A binder for this site must cover a largely nonpolar helical surface, dotted with polar and charged groups, together with a neighbouring strand and the end of the chain. The target is a YbaB/EbfC family nucleoid-associated protein from Victivallis, and the binder is a nanobody, numbered sequentially along its chain. All structures and outcomes here come from computation, not from measurement.

Target sequence: MSKAKDIQANLKKFKEEMPTMEFSASSAGNLVKVTVSGDFMVKGVEIAPDANLNAAELQEAVLFATNSALIAAKAAAQAKMTEVTGGLGMDLPGIF

Starting nanobody: QVQLVESGGGLVQAGGSLRLSCAASGRSIRINAWGWFRQAPGKEREFVAVVIDGAPFTDYAHSVKGRFTISRDNAKNTVYLQMNSLKPEDTAVYYCAVIAFVGGRLIDRYWGQGTQVTVSS

In silico complex, binder last:
Amino acid sequence: MSKAKDIQANLKKFKEEMPTMEFSASSAGNLVKVTVSGDFMVKGVEIAPDANLNAAELQEAVLFATNSALIAAKAAAQAKMTEVTGGLGMDLPGIF
Amino acid sequence: QVQLVESGGGLVQAGGSLRLSCAASGRSIRINAWGWFRQAPGKEREFVAVVIDGAPFTDYAHSVKGRFTISRDNAKNTVYLQMNSLKPEDTAVYYCAVIAFVGGRLIDRYWGQGTQVTVSS
């Protein structure tokens, strides 16, 4: 009884907290930085003001930083889910 | 394409240690994340550890925390899994996985062929 009730309360807290968490990653040389939330919304993209990148270089930097930030958010969400379920193996969609 | 070659598996007594390696190769490869997974006979593949590039993040499955350590050597495009205090329950095929892009534009997931780890009691 109490363990199931505790898990339900913790899952509610998880759902409330994850949108407030942020995860950032940067491309090489910190030329592009992307920030995402724990519920997987892209919150911002920052490009260095003096970055001298052609289109292909910019595309690569944005792809790299965005995916690194999303991977970090997915990993953190999975770790938090495991914590709140007491390790019962409730998995989020795979990181890989 | 990306090729992943795992090594370091084998037979070890309970309480022992092994170090797995996974080397990635490919023309113009850029790796976003390295992961280790394992699959025991009759079970589904499960997550073991992850390290992410461009962000300071590592994480582990609860069952291996404190015993396993993921690390990487970017100069060699290689990830490692140091496995200490091994238990028979760690017996599995261990897979390396990456999220990477090749040629600057297309990102995808790549998996190794696996290396067997057997822990005898």

Initially, the binder's CDR1 and CDR3 lie against the target helix spanning Glu60 to Ala76, CDR2 meets both this helix and the strand around Ala25, and framework and CDR residues surround the target's terminal Phe96. Mutated residues always belong to the binder.

## Asp59 to Ala

The model suggests that Asp59 to Ala, in CDR2, leaves affinity where it was. Asp59 only grazes the target's Ala79, whereas alanine rests against Ala75. Binder Phe47 and Phe57 also gain contacts with target Ile95 and Phe23, respectively, without evident benefit. The starting design is retained.

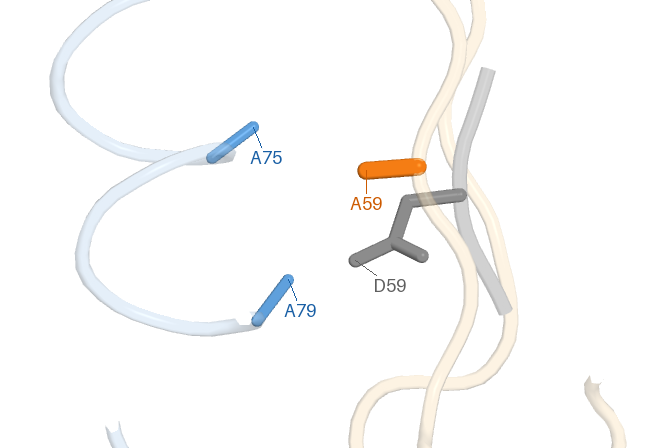
Asp59 to Ala near target Ala75 and Ala79, with the old side chain gray, the new one orange and target residues blue. Each close-up shows one of several predicted models, with close polar atoms joined by dashes; the text counts only contacts that most of the models share.

## Phe57 to Lys

The Phe57 to Lys substitution in CDR2 is predicted to be neutral. The ring lies on the target's Ala75 and Ala76, which lysine scarcely reaches, so this packing appears dispensable. Phe57 stays.

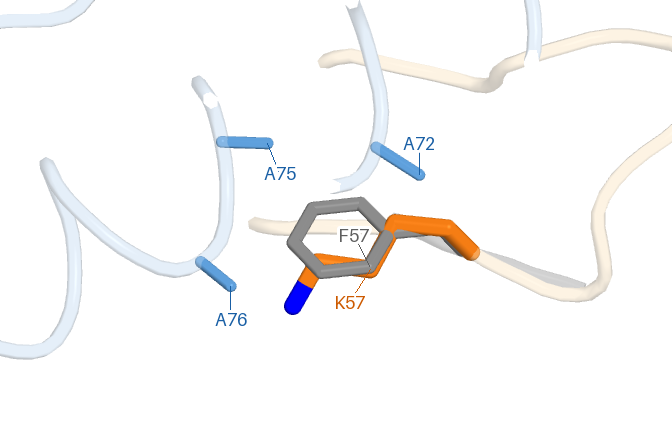
Phe57 to Lys beside target Ala72, Ala75 and Ala76.

## Asp53 to Leu

When the CDR2 variant Asp53 to Leu is set against the best design so far, its modelled binding is indistinguishable. Both this position and binder Arg30 lose contact with target Phe64, but the hydrogen bond to target Ser68 survives, since it uses the binder's backbone. The mutation is not kept.

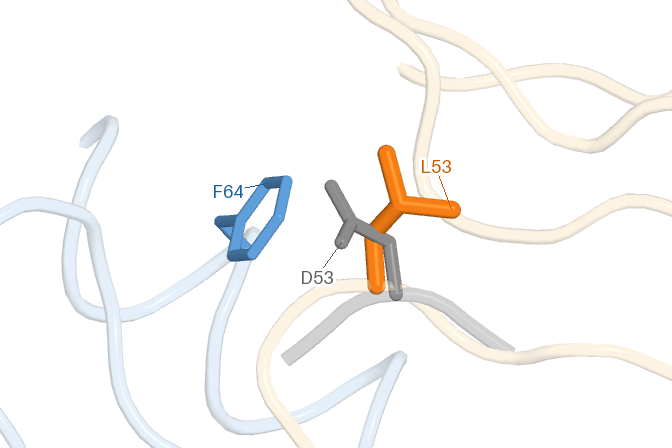
Asp53 to Leu beside target Phe64.

## Ile52 to Asn

Once Ile52 to Asn is introduced in CDR2, the nanobody is predicted to bind far more weakly. Isoleucine sits against the target's Ser68, Ile71 and Ala72, while the variant has no reliable placement. Burying an amide on this mostly nonpolar patch probably costs hydrogen bonds to water that the target cannot replace. Ile52 stays.

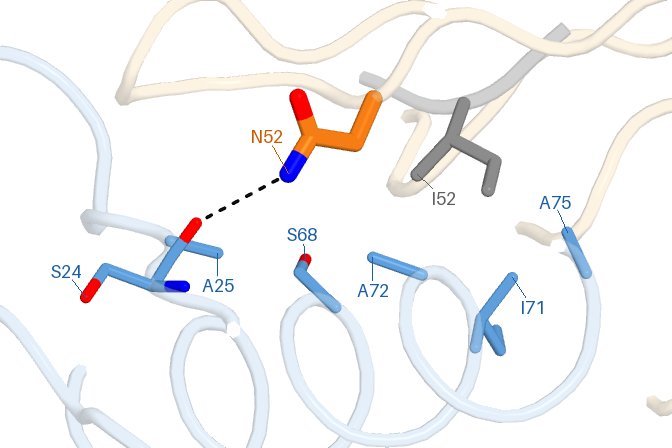
Ile52 to Asn among target Ala25, Ser68, Ile71 and Ala72.

## Ala55 to Arg

The Ala55 to Arg change in CDR2 seems to hurt predicted binding badly, and is rejected. Alanine fits against Ala25 on the target strand; with arginine, the model cannot settle on a complex. A long, charged side chain may simply find no room here.

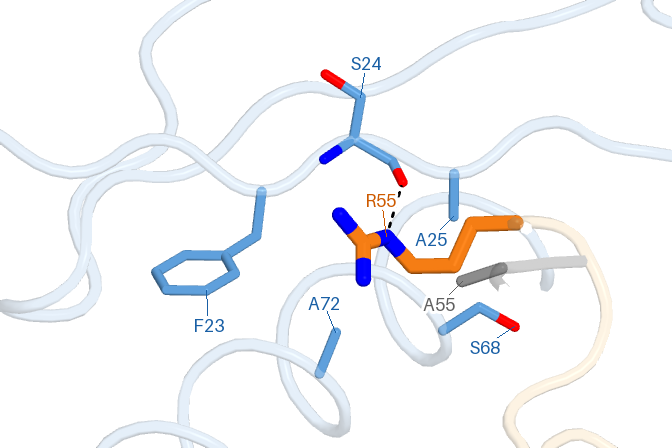
Ala55 to Arg near target Phe23, Ser24 and Ala25.

## Arg30 to Phe, Val50 to Ala, Gly54 to Leu

The variant combining Arg30 to Phe in CDR1 with Val50 to Ala and Gly54 to Leu in CDR2 is classed as strongly affinity-reducing in the prediction, and is discarded. Originally, Arg30 forms a salt bridge with target Glu60 and leans on Phe64, Val50 touches target Phe96, and Gly54 shares a backbone hydrogen bond with target Ser26. No dependable structure emerges, and lost charge pairing, lost packing and crowding cannot be told apart.

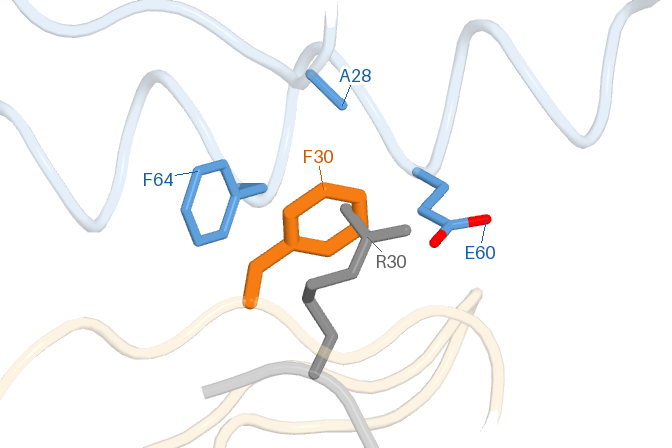
Arg30 to Phe beside target Glu60 and Phe64.

## Ile99 to Met

The model suggests that Ile99 to Met, in CDR3, leaves affinity essentially unchanged. Isoleucine contacts the target's Ile71, Ile95 and Phe96; methionine gives up Ile95 but keeps the others. Either nonpolar side chain apparently serves, and Ile99 is retained.

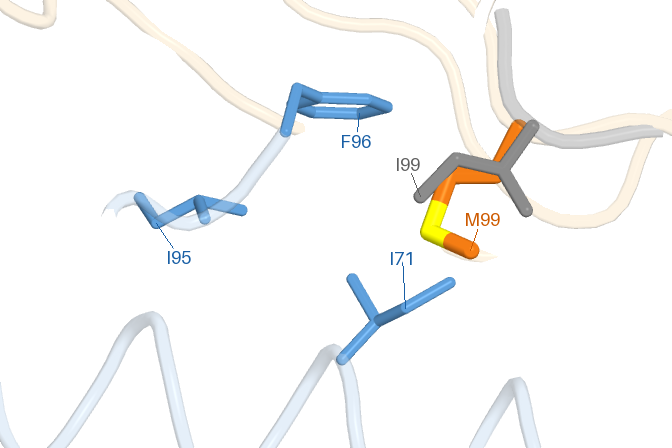
Ile99 to Met among target Ile71, Ile95 and Phe96.

## Asn32 to Thr, Ala33 to Asp, Phe57 to Met

Substituting Asn32 to Thr and Ala33 to Asp in CDR1, with Phe57 to Met in CDR2, greatly reduces predicted affinity and gives no trustworthy complex. Asn32 ordinarily hydrogen bonds to the target's Ser68 and Phe64 backbone, and Ala33 touches target Ile71. Shortening the former or charging the latter could be costly. Since position 57 tolerates lysine, the CDR1 mutations are likelier causes, though neither is isolated. None is kept.

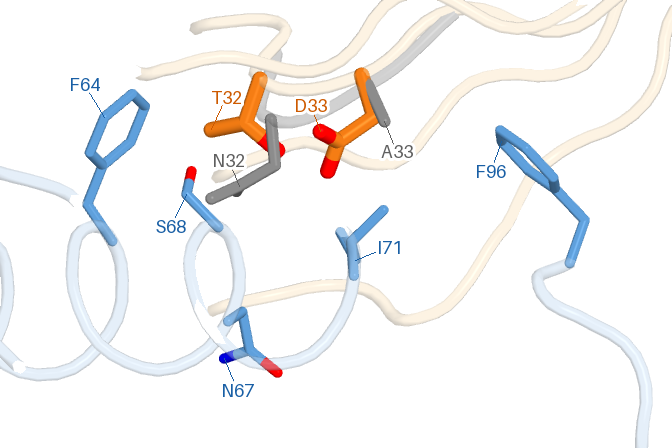
Asn32 to Thr and Ala33 to Asp, overlaid on the earlier design's pose, near target Phe64, Ser68 and Ile71.

## Gly35 to Glu

Compared with the best design so far, the CDR1 variant Gly35 to Glu shows far inferior modelled binding. Glycine lies just within reach of target Phe96, and the variant cannot be positioned with confidence. A carboxylate would plausibly crowd the nonpolar pocket receiving that ring. Gly35 stays.

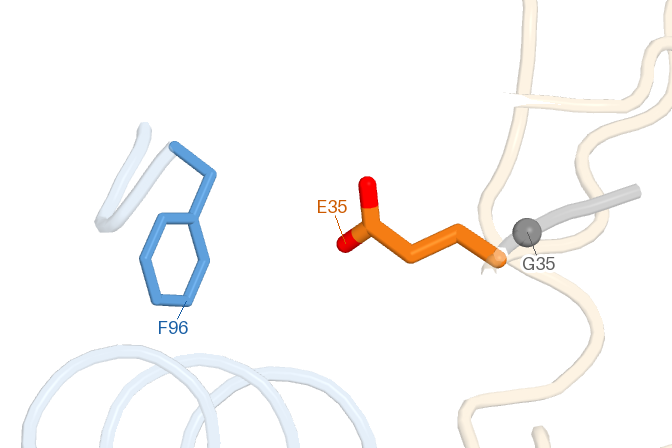
Gly35 to Glu beside target Phe96.

## Phe101 to Met

With Phe101 to Met in CDR3, the nanobody becomes a tighter binder in the model. Methionine preserves the ring's contacts with target Leu63 and Phe64 and also reaches Glu60. Its flexible chain may follow the helix surface better than a rigid ring. This variant becomes the best design so far.

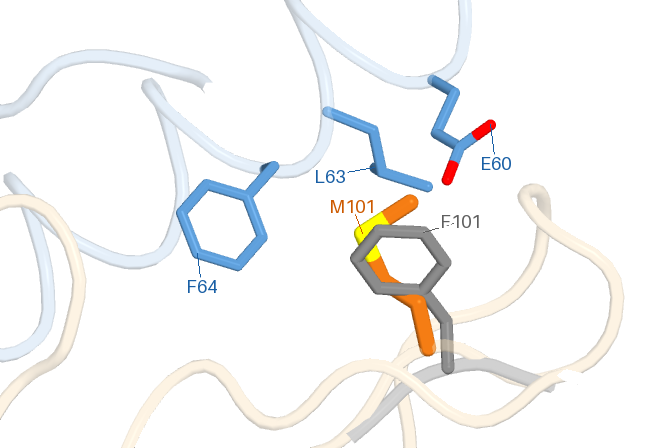
Phe101 to Met against target Glu60, Leu63 and Phe64.

## Arg30 to Asn, Asp53 to Phe, Arg109 to Ser

Together, Arg30 to Asn in CDR1, Asp53 to Phe in CDR2 and Arg109 to Ser in CDR3 seem to hurt predicted binding severely. Beforehand, Arg30 and Asp53 both touch target Phe64, and Arg109 lies on target Phe96, close to the like-charged Lys74. Any relief of that repulsion fails to rescue the variant, whose placement is too uncertain to assign a cause. It is dropped.

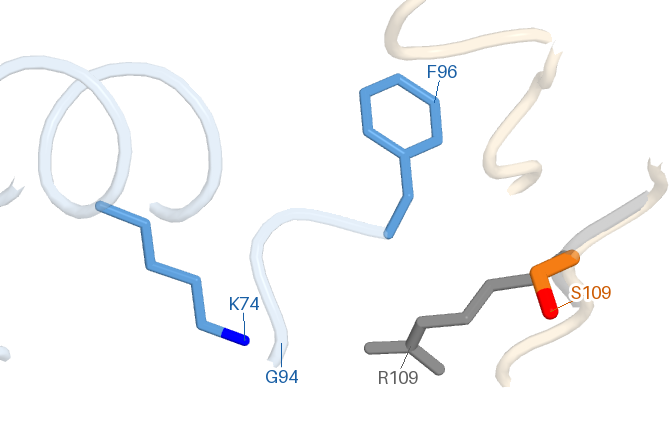
Arg109 to Ser, overlaid on the earlier design's pose, near target Lys74, Gly94 and Phe96.

## Ala33 to Leu

The CDR1 mutation Ala33 to Leu is computed to be affinity-reducing. Leucine extends alanine's contact with target Ile71 to Ile95 and Phe96, and binder Arg109 gains a hydrogen bond to the Ile95 backbone. However, binder Val50 loses target Phe96, and binder Phe57 loses target Ala72. The added bulk may disturb neighbours that already fit, so Ala33 stays.

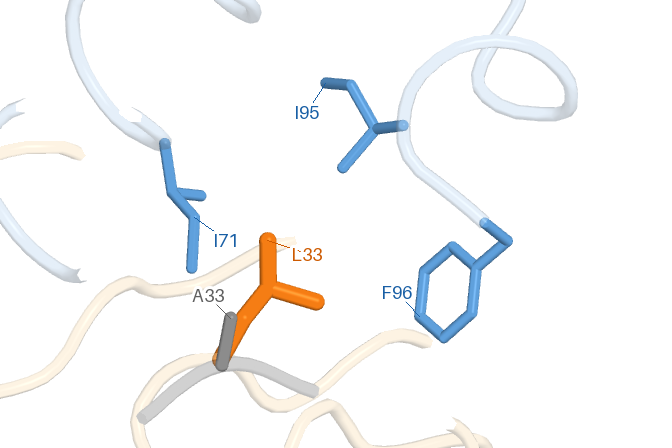
Ala33 to Leu among target Ile71, Ile95 and Phe96.

## Ile52 to Val

The model suggests that Ile52 to Val, in CDR2, leaves affinity higher than before. Valine keeps the target's Ser68 and Ala72 but releases Ile71, which binder Asn32 now contacts. Given the asparagine result, this position seems to favor nonpolar character, with the smaller branched residue perhaps letting the loops seat better. Val52 is carried forward alongside Met101.

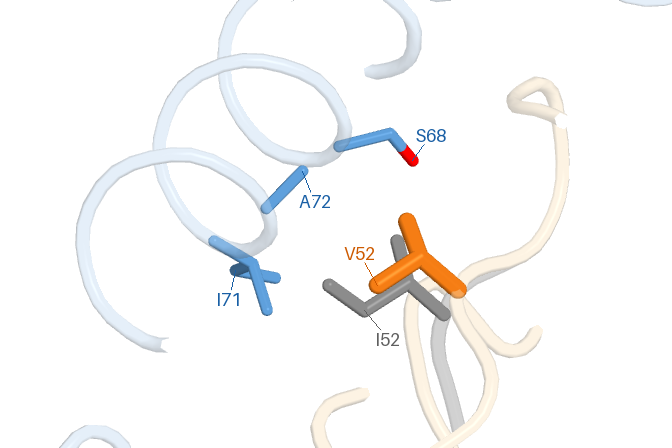
Ile52 to Val against target Ser68, Ile71 and Ala72.

## Arg30 to Phe, Asn32 to Gln, Phe57 to Trp

The substitutions Arg30 to Phe and Asn32 to Gln in CDR1, with Phe57 to Trp in CDR2, sharply reduce predicted affinity. Phe30 still touches target Phe64, and Gln32 preserves asparagine's hydrogen bonds. Yet Gln32 and binder Ala33 lose target Ile71, and Trp57 loses target Ala72, while binder Phe47 gains target Leu92. Poorer packing along the helix may contribute, but these modest shifts hardly explain so large a fall. The variant is rejected.

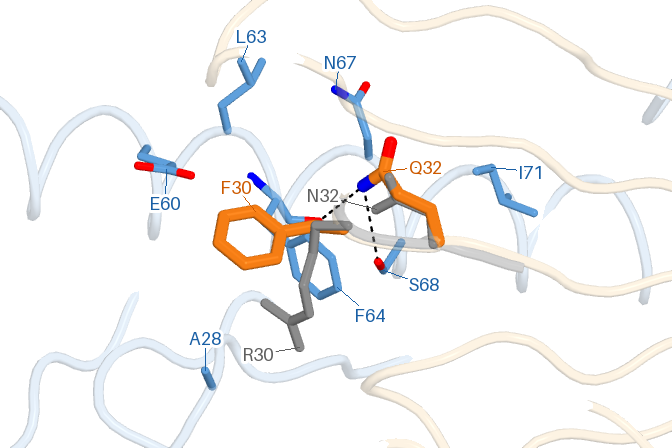
Asn32 to Gln and Arg30 to Phe near target Glu60, Phe64, Ser68 and Ile71.

## Asp53 to Gly

Set against the best design so far, the CDR2 variant Asp53 to Gly is indistinguishable in predicted binding. As with leucine, contact with target Phe64 disappears while the backbone hydrogen bond to Ser68 persists. The side chain appears to contribute little, and the design is left unchanged.

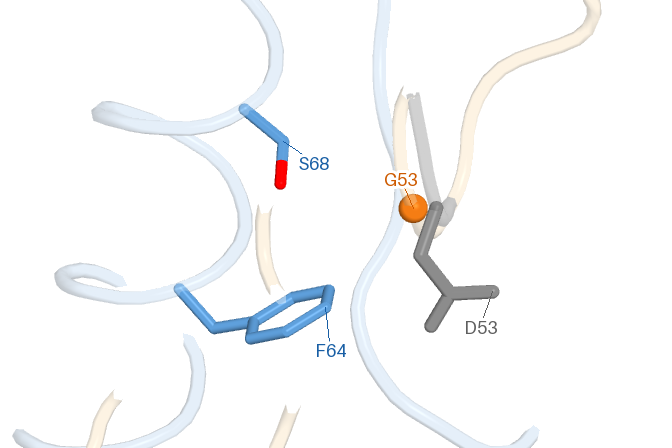
Asp53 to Gly beside target Phe64 and Ser68.

## Gly54 to Ala, Leu106 to Gly, Ile107 to Pro

Once Gly54 to Ala in CDR2 is introduced with Leu106 to Gly and Ile107 to Pro in CDR3, the nanobody is predicted to bind more tightly. Ala54 retains the backbone bond to target Ser26 and adds contact with Phe64. Gly106 largely relinquishes leucine's contact with target Asn67, which Pro107 takes up where isoleucine had no steady partner. Binder Ala33 loses target Ile71, and Asp53 loses Phe64 and Ser68. The added methyl or a reshaped CDR3 could be responsible, but their effects are not separated. All three are kept.

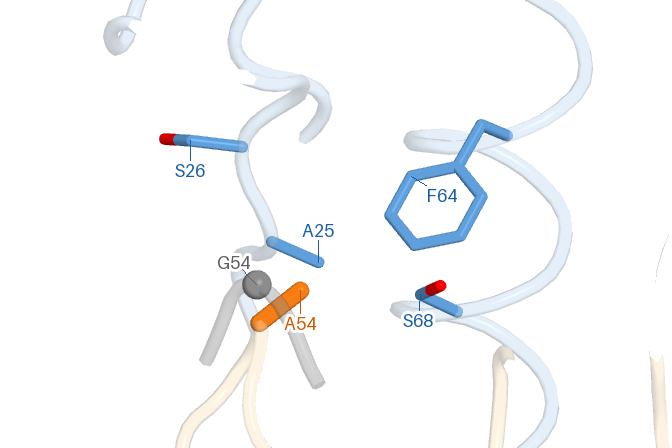
Gly54 to Ala near target Ala25, Ser26, Phe64 and Ser68.

## What the target asks of a binder

The best design overall carries Val52, Ala54, Met101, Gly106 and Pro107. Its interface is modelled with confidence, and its predicted binding is far better than that of the starting nanobody.

Final nanobody: QVQLVESGGGLVQAGGSLRLSCAASGRSIRINAWGWFRQAPGKEREFVAVVVDAAPFTDYAHSVKGRFTISRDNAKNTVYLQMNSLKPEDTAVYYCAVIAMVGGRGPDRYWGQGTQVTVSS

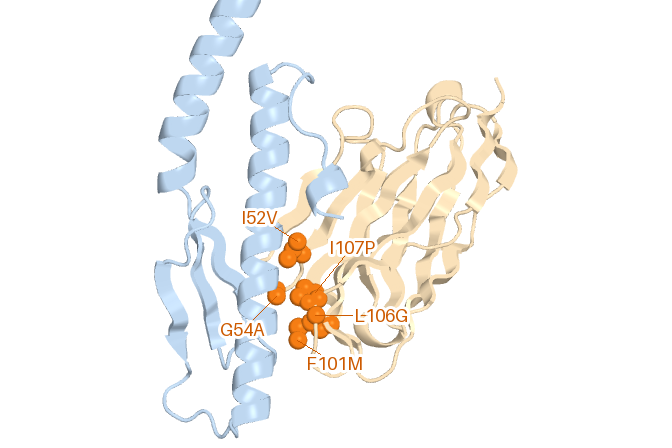
The final complex, with the target pale blue, the binder pale orange and side chains that differ from the start as orange spheres.

The predictions favor closely fitted nonpolar side chains along the target helix: a compact valine at binder position 52 against Ser68 and Ala72, a flexible methionine at 101 against Leu63 and Phe64, and isoleucine or methionine at 99 against Ile71. The target's Phe96 is enclosed by binder Phe37, Val50, Ala97, Ile99, Arg109 and Trp111. Polar anchoring comes from binder Arg30 with target Glu60, Asn32 with Ser68 and the Phe64 backbone, and the backbone of position 54 with Ser26, although none of these is tested alone. Ala54, Gly106 and Pro107 are supported only as a set.

Binder positions 53, 57 and 59 tolerate the single mutations tried, without predicted gain. The predictions argue against a polar amide at 52, large charged residues at 35 and 55, and extra bulk at 33, where reaching more of the target accompanies weaker modelled binding.